Interviewer: What surface of the target does this binder cover?

Designer: The target is a monooxygenase from Acetobacteraceae, and the binder, an antibody Fv, lies across a helical face and a neighbouring loop. That face mixes charged side chains with a small hydrophobic patch. Every structure and outcome discussed here is a computational prediction, not a measurement.

Interviewer: The target sequence is: MADGPVVIFVDFANHDFSAERTEALKPMAEEIGRAPGFLWKIWTEDRQAGRAGGVYLFSSRALAETYVEAHRLRLAKRGVHEMVAEYRSINATLSAINHAPVGQLPSGQ

The starting design is: VH: EVQLQQSGAELVKPGASVKLSCTASGFTRADPYVHWVKQRPEQGLEWIGRINSNDGYTKYDPKFQGKATITADTSSNSAYLQLSSLTSEDTAVYYCSRRRGSKDGYYWGQGTLVTVSA VL: DIQMTQSPSSLSASLGGKVTITCKASQDVKGLLAWYQHKPGKGPRLLIHYADLLGPGIPSRFSGSGSGRDYSFSISNLEPEDIATYYCLQSYGSYTFGGGTKLEIK

Predicted complex (target, then binder):
Amino acid sequence: MADGPVVIFVDFANHDFSAERTEALKPMAEEIGRAPGFLWKIWTEDRQAGRAGGVYLFSSRALAETYVEAHRLRLAKRGVHEMVAEYRSINATLSAINHAPVGQLPSGQ
Amino acid sequence: EVQLQQSGAELVKPGASVKLSCTASGFTRADPYVHWVKQRPEQGLEWIGRINSNDGYTKYDPKFQGKATITADTSSNSAYLQLSSLTSEDTAVYYCSRRRGSKDGYYWGQGTLVTVSA
Amino acid sequence: DIQMTQSPSSLSASLGGKVTITCKASQDVKGLLAWYQHKPGKGPRLLIHYADLLGPGIPSRFSGSGSGRDYSFSISNLEPEDIATYYCLQSYGSYTFGGGTKLEIK
């Protein structure tokens, strides 16, 4: 109903966890930060499972979906063809109690 | 293996409603979007809207807002397009489309002809 | 609203020849641009996605290029089965098809 902030969980296969890979990804991290609606991203890794991804906050579901489509392209060009994305709305009341960095949230439902 | 099977042709009267179906097999939940596209004779292709079949979130082209309603049923791997208040302008072939990963691109159903005739 | 201007609206070419079709977007579509072939009585067939990647099973005589607002699609070594209408599709935000290009082979 309300088009407020949304959390995205992104996950995909990745087998390179080197420091060189992190350096190579810095320009992408800067580009991601300029996406419309982007607020922040936590870059995530699971070395044992060979997975990488992120937890993101976007200002709206619509802008998040636009980003996900663009990111699928970016990953496809790098040989990643199975990117999973899940969306979650935010419980503002509970998140505020824990001081979550979720920006301004509507009061109540 | 990979298939989008659409429901059969419809002959309907102006003012009525119709509900078209699209049943998928061989797709993953990684790319859950089902799209609906309209094609009138000698006209181009028009995107109607899409649904995220995992959570039901929809988006429509503004000119189909109020005309079209897209729904999904995950238990049957089906998506639906309902068209309301039919007029002659709704006479067209309607396609559903879904991607199976970014390597494979979009697959298309065979199309469903809707004919609106008094 | 993103508008797609596709050119030309029709064209005619010889077997074995090459054609180029263009699409210009009203704003940057970030490379989220696909090319489809459409024949009467059949669903559209994906040829190129992400501006320049071949769809599955698509021969390399089809190609795409471009970025930002400006995209091109080419068919070389034209064959009789290439008689069709061709569309670009942008998928940044919402989806918008170009107006189409009818290709005839003489």

How do they meet?

Designer: Numbering runs sequentially along each chain, without an antibody scheme, and binder residues are marked VH or VL. Salt bridges join VH D55 to target R61, VH R50 to target E65, VH R99 to target E69, and VL D52 to target K77. VH Y33 and Y57 lie against target E65, while VL L32 and Y50 cover target L73.

Interviewer: What does VH Y57L do?

Designer: It is expected to hurt badly. The CDR-H2 tyrosine rests against target R61 and E65, and with leucine the complex has no reliable predicted arrangement. A broad ring may cover those long, charged side chains better than a branched aliphatic group.

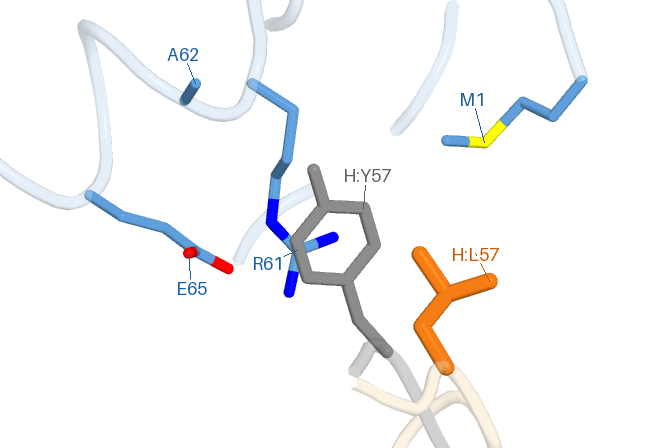
VH Y57L is shown near target R61 and E65, with the old side chain gray, the new one orange and target residues blue. Here and below, any dashes link polar atoms that lie close in one sampled model; the description keeps to bonds found in a majority of the models.

Interviewer: And VL S91Y?

Designer: That mutation is expected to hurt. The serine in CDR-L3 only grazes target E69, and the variant cannot be placed with confidence. Tyrosine may be too long and rigid for the space.

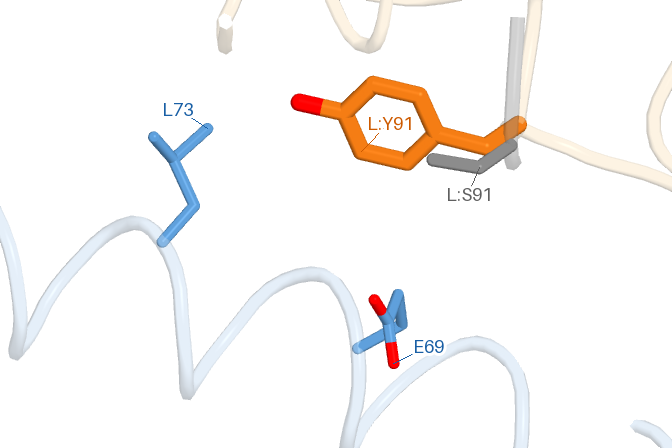
VL S91Y is overlaid on the parent's pose beside target E69 and L73.

Interviewer: What about VH Y57R with VL G31W and G93N?

Designer: Together they are expected to hurt greatly, leaving no dependable pose. The ring against target R61 and E65 is gone, and glycines that brush target L73 and T66 acquire side chains. Arginine might repel target R61, but the effects cannot be separated.

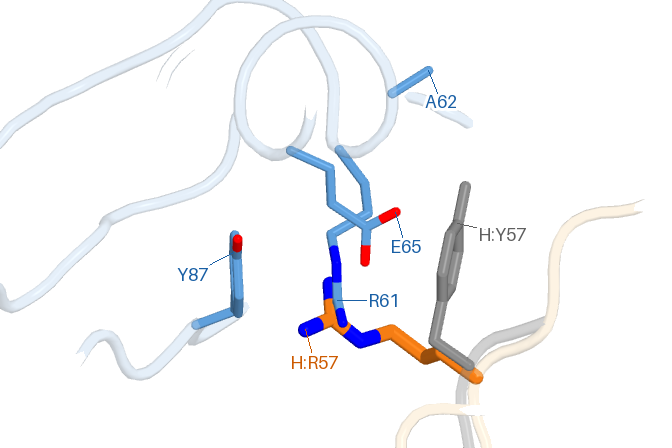
VH Y57R is overlaid on the parent's pose near target R61, E65 and Y87.

Interviewer: How does VH S102Q fare?

Designer: It is expected to make little difference, so serine stays. This CDR-H3 serine hydrogen-bonds with target H81, including backbone to backbone. The longer glutamine instead bonds to target R72 and the M83 backbone and touches E82, apparently an even trade.

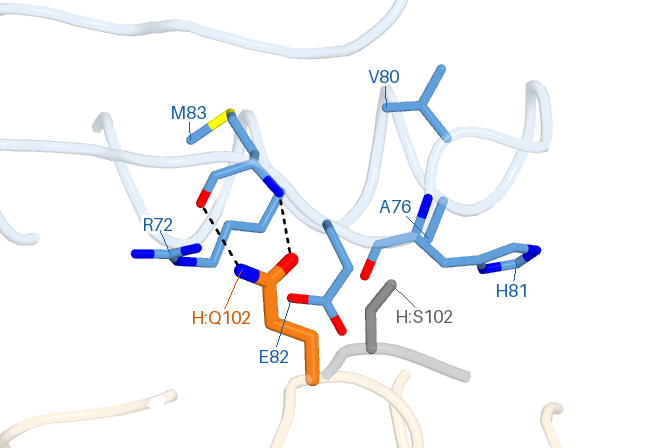
VH S102Q appears with target R72, H81, E82 and M83.

Interviewer: Suppose VH R99Y comes with VL G31N and L32Y?

Designer: That variant is expected to hurt severely, and its placement is uncertain. It removes the arginine that pairs with target E69 and replaces the leucine lying over target E69, A70 and L73. Either loss could matter, as could the added asparagine near target L73.

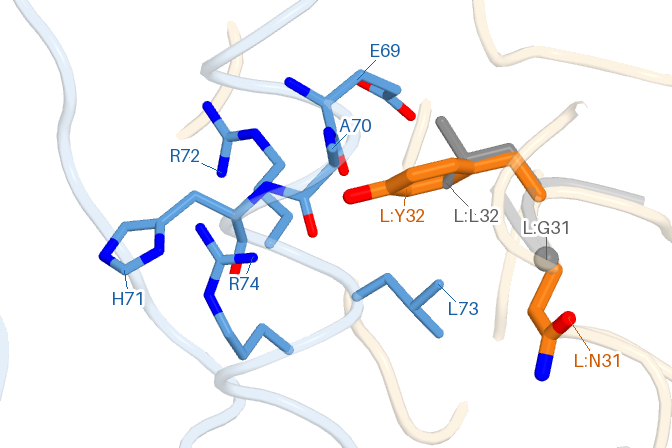
VL L32Y and G31N are overlaid on the parent's pose by target E69, A70 and L73.

Interviewer: What happens with VL Y50A?

Designer: No real change is expected, and it is not kept. The CDR-L2 tyrosine covers target L73 and A76. Alanine still touches L73 and makes a backbone hydrogen bond with target K77, while VH S102 gains contact with target R72, perhaps compensating for the ring.

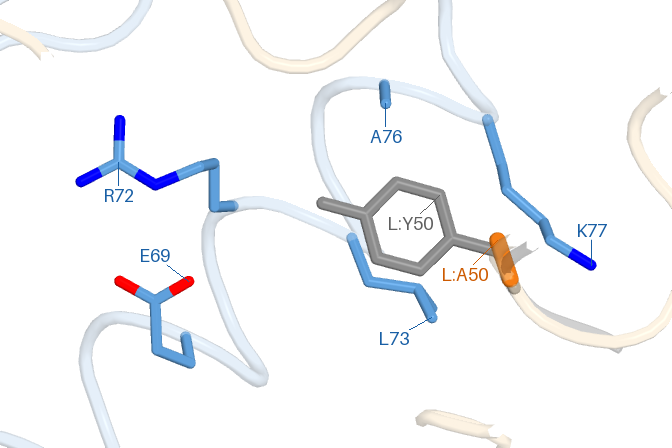
VL Y50A is shown with target L73, A76 and K77.

Interviewer: And VL Y92W?

Designer: It is expected to be neutral, so tyrosine remains. Either ring leans on target T66 from CDR-L3, and the larger one finds no new partner.

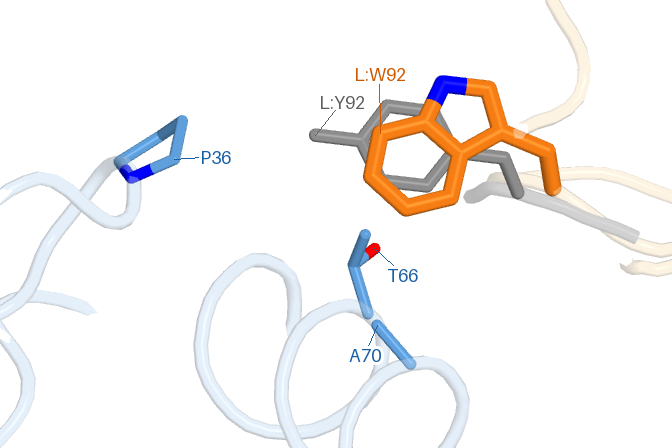
VL Y92W appears near target T66 and A70.

Interviewer: What of VH A30Y and D31W with VL Y50M?

Designer: The combination is expected to hurt. In the parent sequence, VH A30 makes a backbone hydrogen bond with target R72, which VH D31 skims. Two large rings might crowd CDR-H1, and methionine changes the cover over target L73, but there is no trustworthy pose to settle the cause.

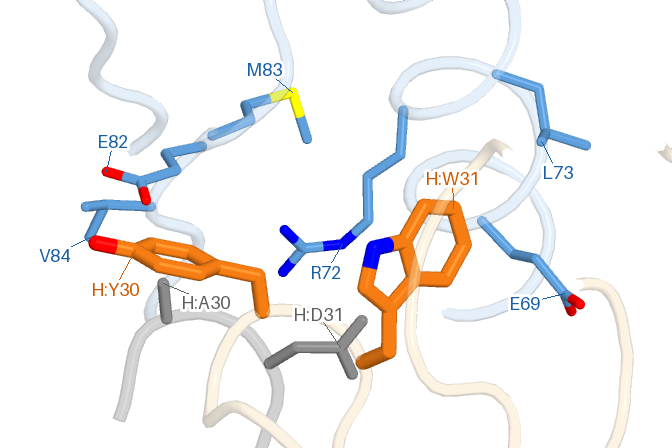
VH A30Y and D31W are shown near target R72, E82 and M83.

Interviewer: What does VH S102D do?

Designer: It is expected to help, and it enters the parent sequence. The contacts do not explain why: serine's hydrogen bonds with target H81 disappear, and aspartate sits near the like charge of target E82.

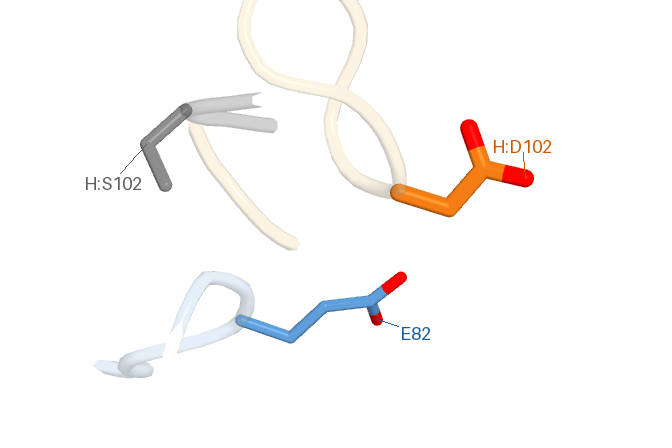
VH S102D is shown beside target E82, with the old binder overlaid on the new pose.

Interviewer: And VH G101W on that background?

Designer: This one is expected to hurt. The CDR-H3 glycine scarcely reaches target E82, whereas tryptophan lies against target R72. That contact may not repay the cost of fitting a bulky residue into this version of the loop.

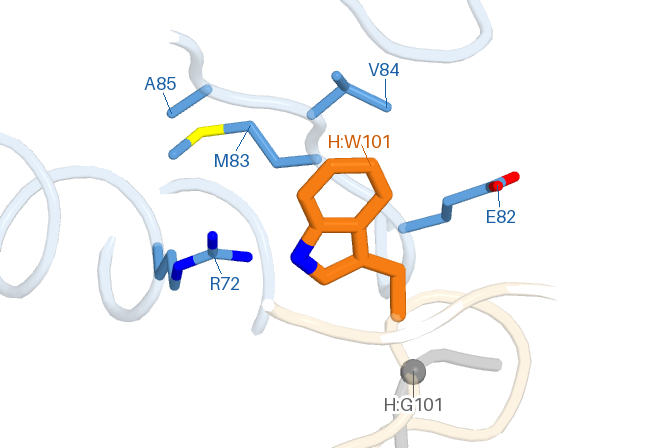
VH G101W appears with target R72, E82 and V84.

Interviewer: What if VH G101W comes with VH Y57W and VL S94N?

Designer: The variant is expected neither to help nor to hurt, and is set aside. VH W57 keeps target R61 and trades E65 for the target's N-terminal M1, A2 and D3. VH W101 meets target V84, while VL position 94 still has no steady partner. VH D31 gains a salt bridge with target R72, and VH Y33 reaches target R61 and Y87. Added contacts evidently need not improve a design.

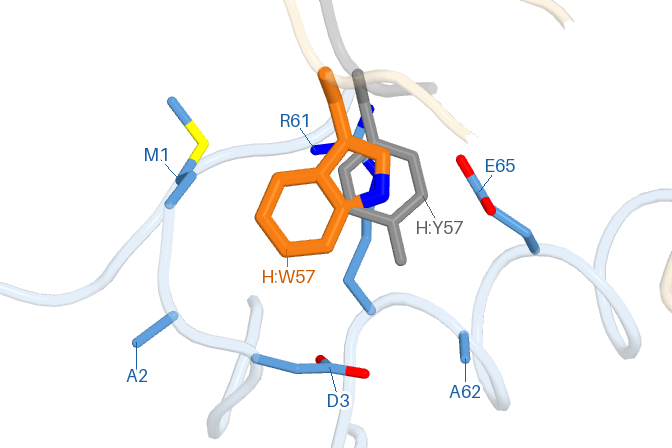
VH Y57W is shown with target M1, A2, D3 and R61.

Interviewer: How about VH D102R and K103N with VL L53E?

Designer: Those are expected to hurt. VH R102 touches target H81 and E82 but also presses against positively charged R72, and VH N103 only brushes target H81. VL E53 gives up leucine's contact with target K77, and VL Y50 loses its backbone hydrogen bond there. A new contact between VL Y92 and target A70 seems insufficient compensation.

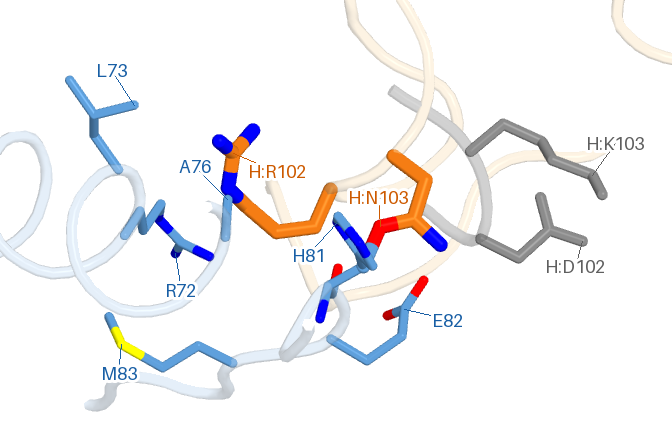
VH D102R and K103N appear near target R72, H81 and E82, with the old binder overlaid on the new pose.

Interviewer: And VH Y33M, Y57V and D102Y?

Designer: They are expected to hurt a great deal, with no convincing pose. Both rings against target E65 go, along with the hydrogen bond from VH Y33 and the aspartate near target E82. The lost rings are plausible causes, though neither is isolated here.

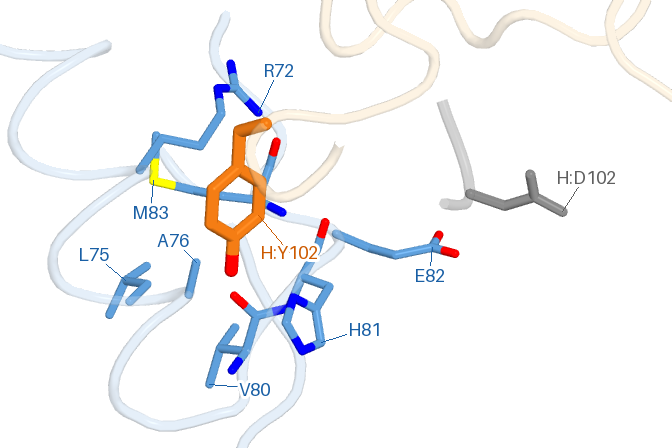
VH D102Y is overlaid on the parent's pose near target R72, H81 and E82.

Interviewer: What about VH G101W and D104N with VL S91L?

Designer: This set is expected to help, and all three join the parent sequence. VH W101 now rests on target E82. VH N104 stays against target H81 without aspartate's hydrogen bond, and VL L91, like serine, just grazes target E69. Elsewhere, VH Y33 gains a hydrogen bond to target R61, and VL Y50 gains one to target E69. Since the tryptophan alone is unfavorable, its companions may help the loops settle differently.

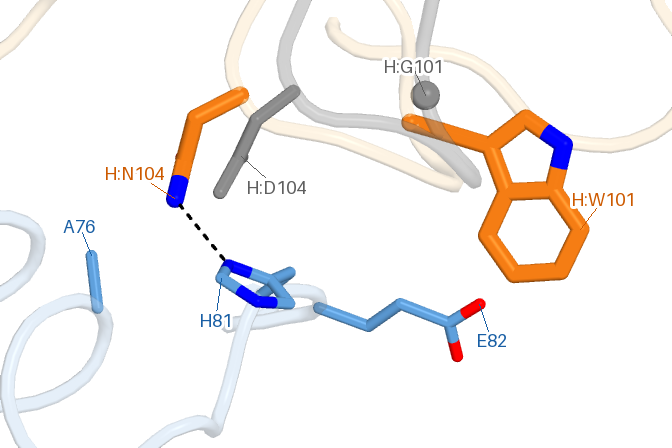
VH G101W and D104N are shown with target A76, H81 and E82.

Interviewer: What comes of VH D55W and K103E with VL L32Y?

Designer: They are expected to hurt sharply, and no reliable pose emerges. Tryptophan cannot keep the salt bridge to target R61, tyrosine may crowd target A70 and L73, and the charge beside target H81 is reversed. Any of these could contribute.

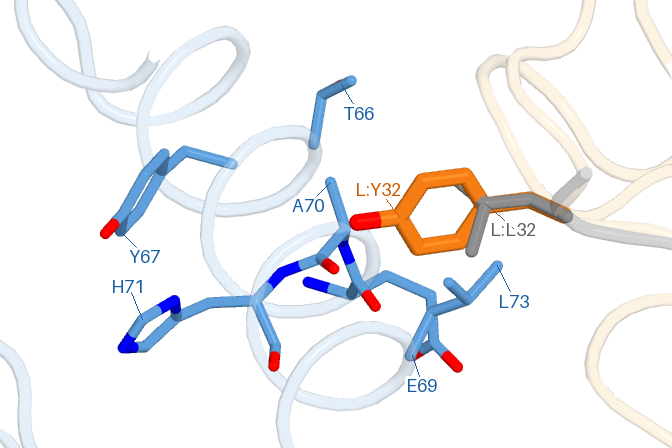
VL L32Y is overlaid on the parent's pose by target E69, A70 and L73.

Interviewer: And VH Y57W and K103I with VL V29I?

Designer: These are expected to help, and all are carried forward. VH W57 again trades target E65 for M1, A2 and D3 while keeping R61. Where lysine hardly reaches target H81, VH I103 nestles against R72 and H81 and pairs backbones with H81. VH W101 adds contact with target M83 and V84, including a backbone hydrogen bond with M83. VL position 29 has no steady target contact either way. Broader packing may explain the gain, but no single mutation can take the credit.

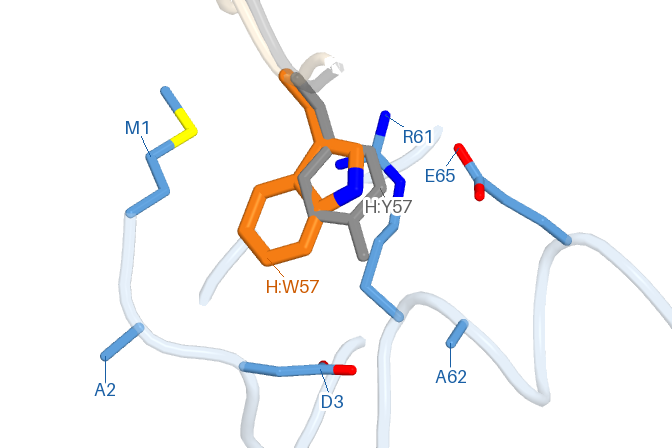
VH Y57W appears beside target M1, A2, D3 and R61.

Interviewer: What does VH Y33G do?

Designer: It is expected to hurt heavily, so tyrosine stays. This CDR-H1 residue hydrogen-bonds to target R61 and E65 and lies against E65 and Y87. Glycine offers neither ring nor hydroxyl, which probably explains why the variant has no dependable placement.

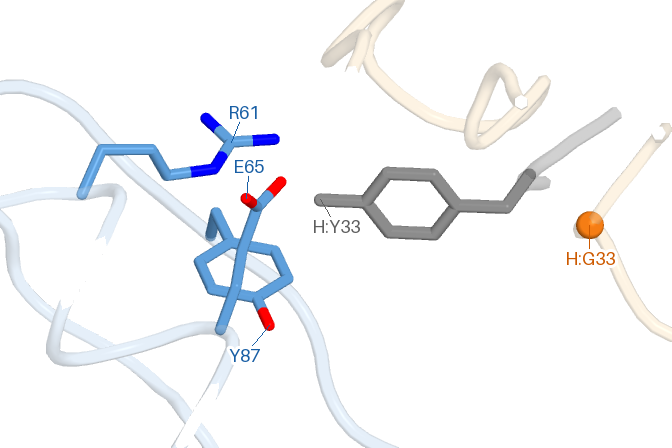
VH Y33G is overlaid on the parent's pose near target R61, E65 and Y87.

Interviewer: Which design comes out best overall?

Designer: The one carrying VH Y57W, G101W, S102D, K103I and D104N with VL V29I and S91L. It is predicted to be far better than the start, with a confidently modelled interface. Its sequence is: VH: EVQLQQSGAELVKPGASVKLSCTASGFTRADPYVHWVKQRPEQGLEWIGRINSNDGWTKYDPKFQGKATITADTSSNSAYLQLSSLTSEDTAVYYCSRRRWDINGYYWGQGTLVTVSA VL: DIQMTQSPSSLSASLGGKVTITCKASQDIKGLLAWYQHKPGKGPRLLIHYADLLGPGIPSRFSGSGSGRDYSFSISNLEPEDIATYYCLQLYGSYTFGGGTKLEIK

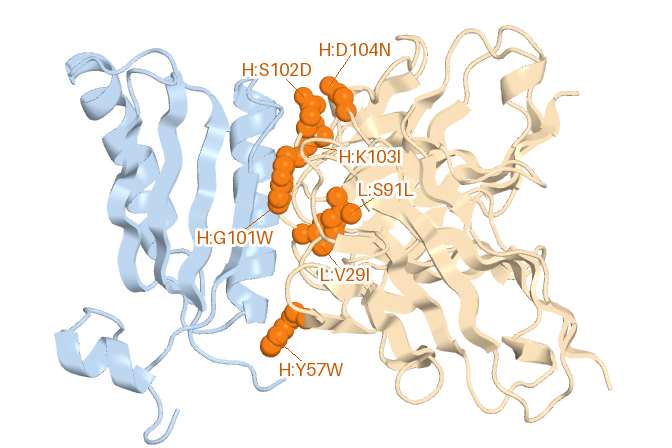
The final complex shows the target in pale blue and the binder in pale orange, with side chains that differ from the start as orange spheres.

Interviewer: So what does this target want from a binder?

Designer: The predictions favor aromatics around target R61 and E65: tyrosine at VH 33, and tyrosine or tryptophan at VH 57. The favored design also keeps complementary charges at VH R50, D55 and R99 and VL D52, with leucines at VL 32 and 53 against the helix, though none of these is varied alone.

Along the target loop from H81 to M83, the predictions favor aspartate at VH 102, with tryptophan at VH 101, isoleucine at VH 103 and asparagine at VH 104 supported only in combinations. VL 50 tolerates alanine and VL 92 tryptophan, at least in the starting design. The predictions argue against removing the rings at VH 33 or 57, placing tyrosine at VL 91, and combining a lost salt bridge with tyrosine at VL 32.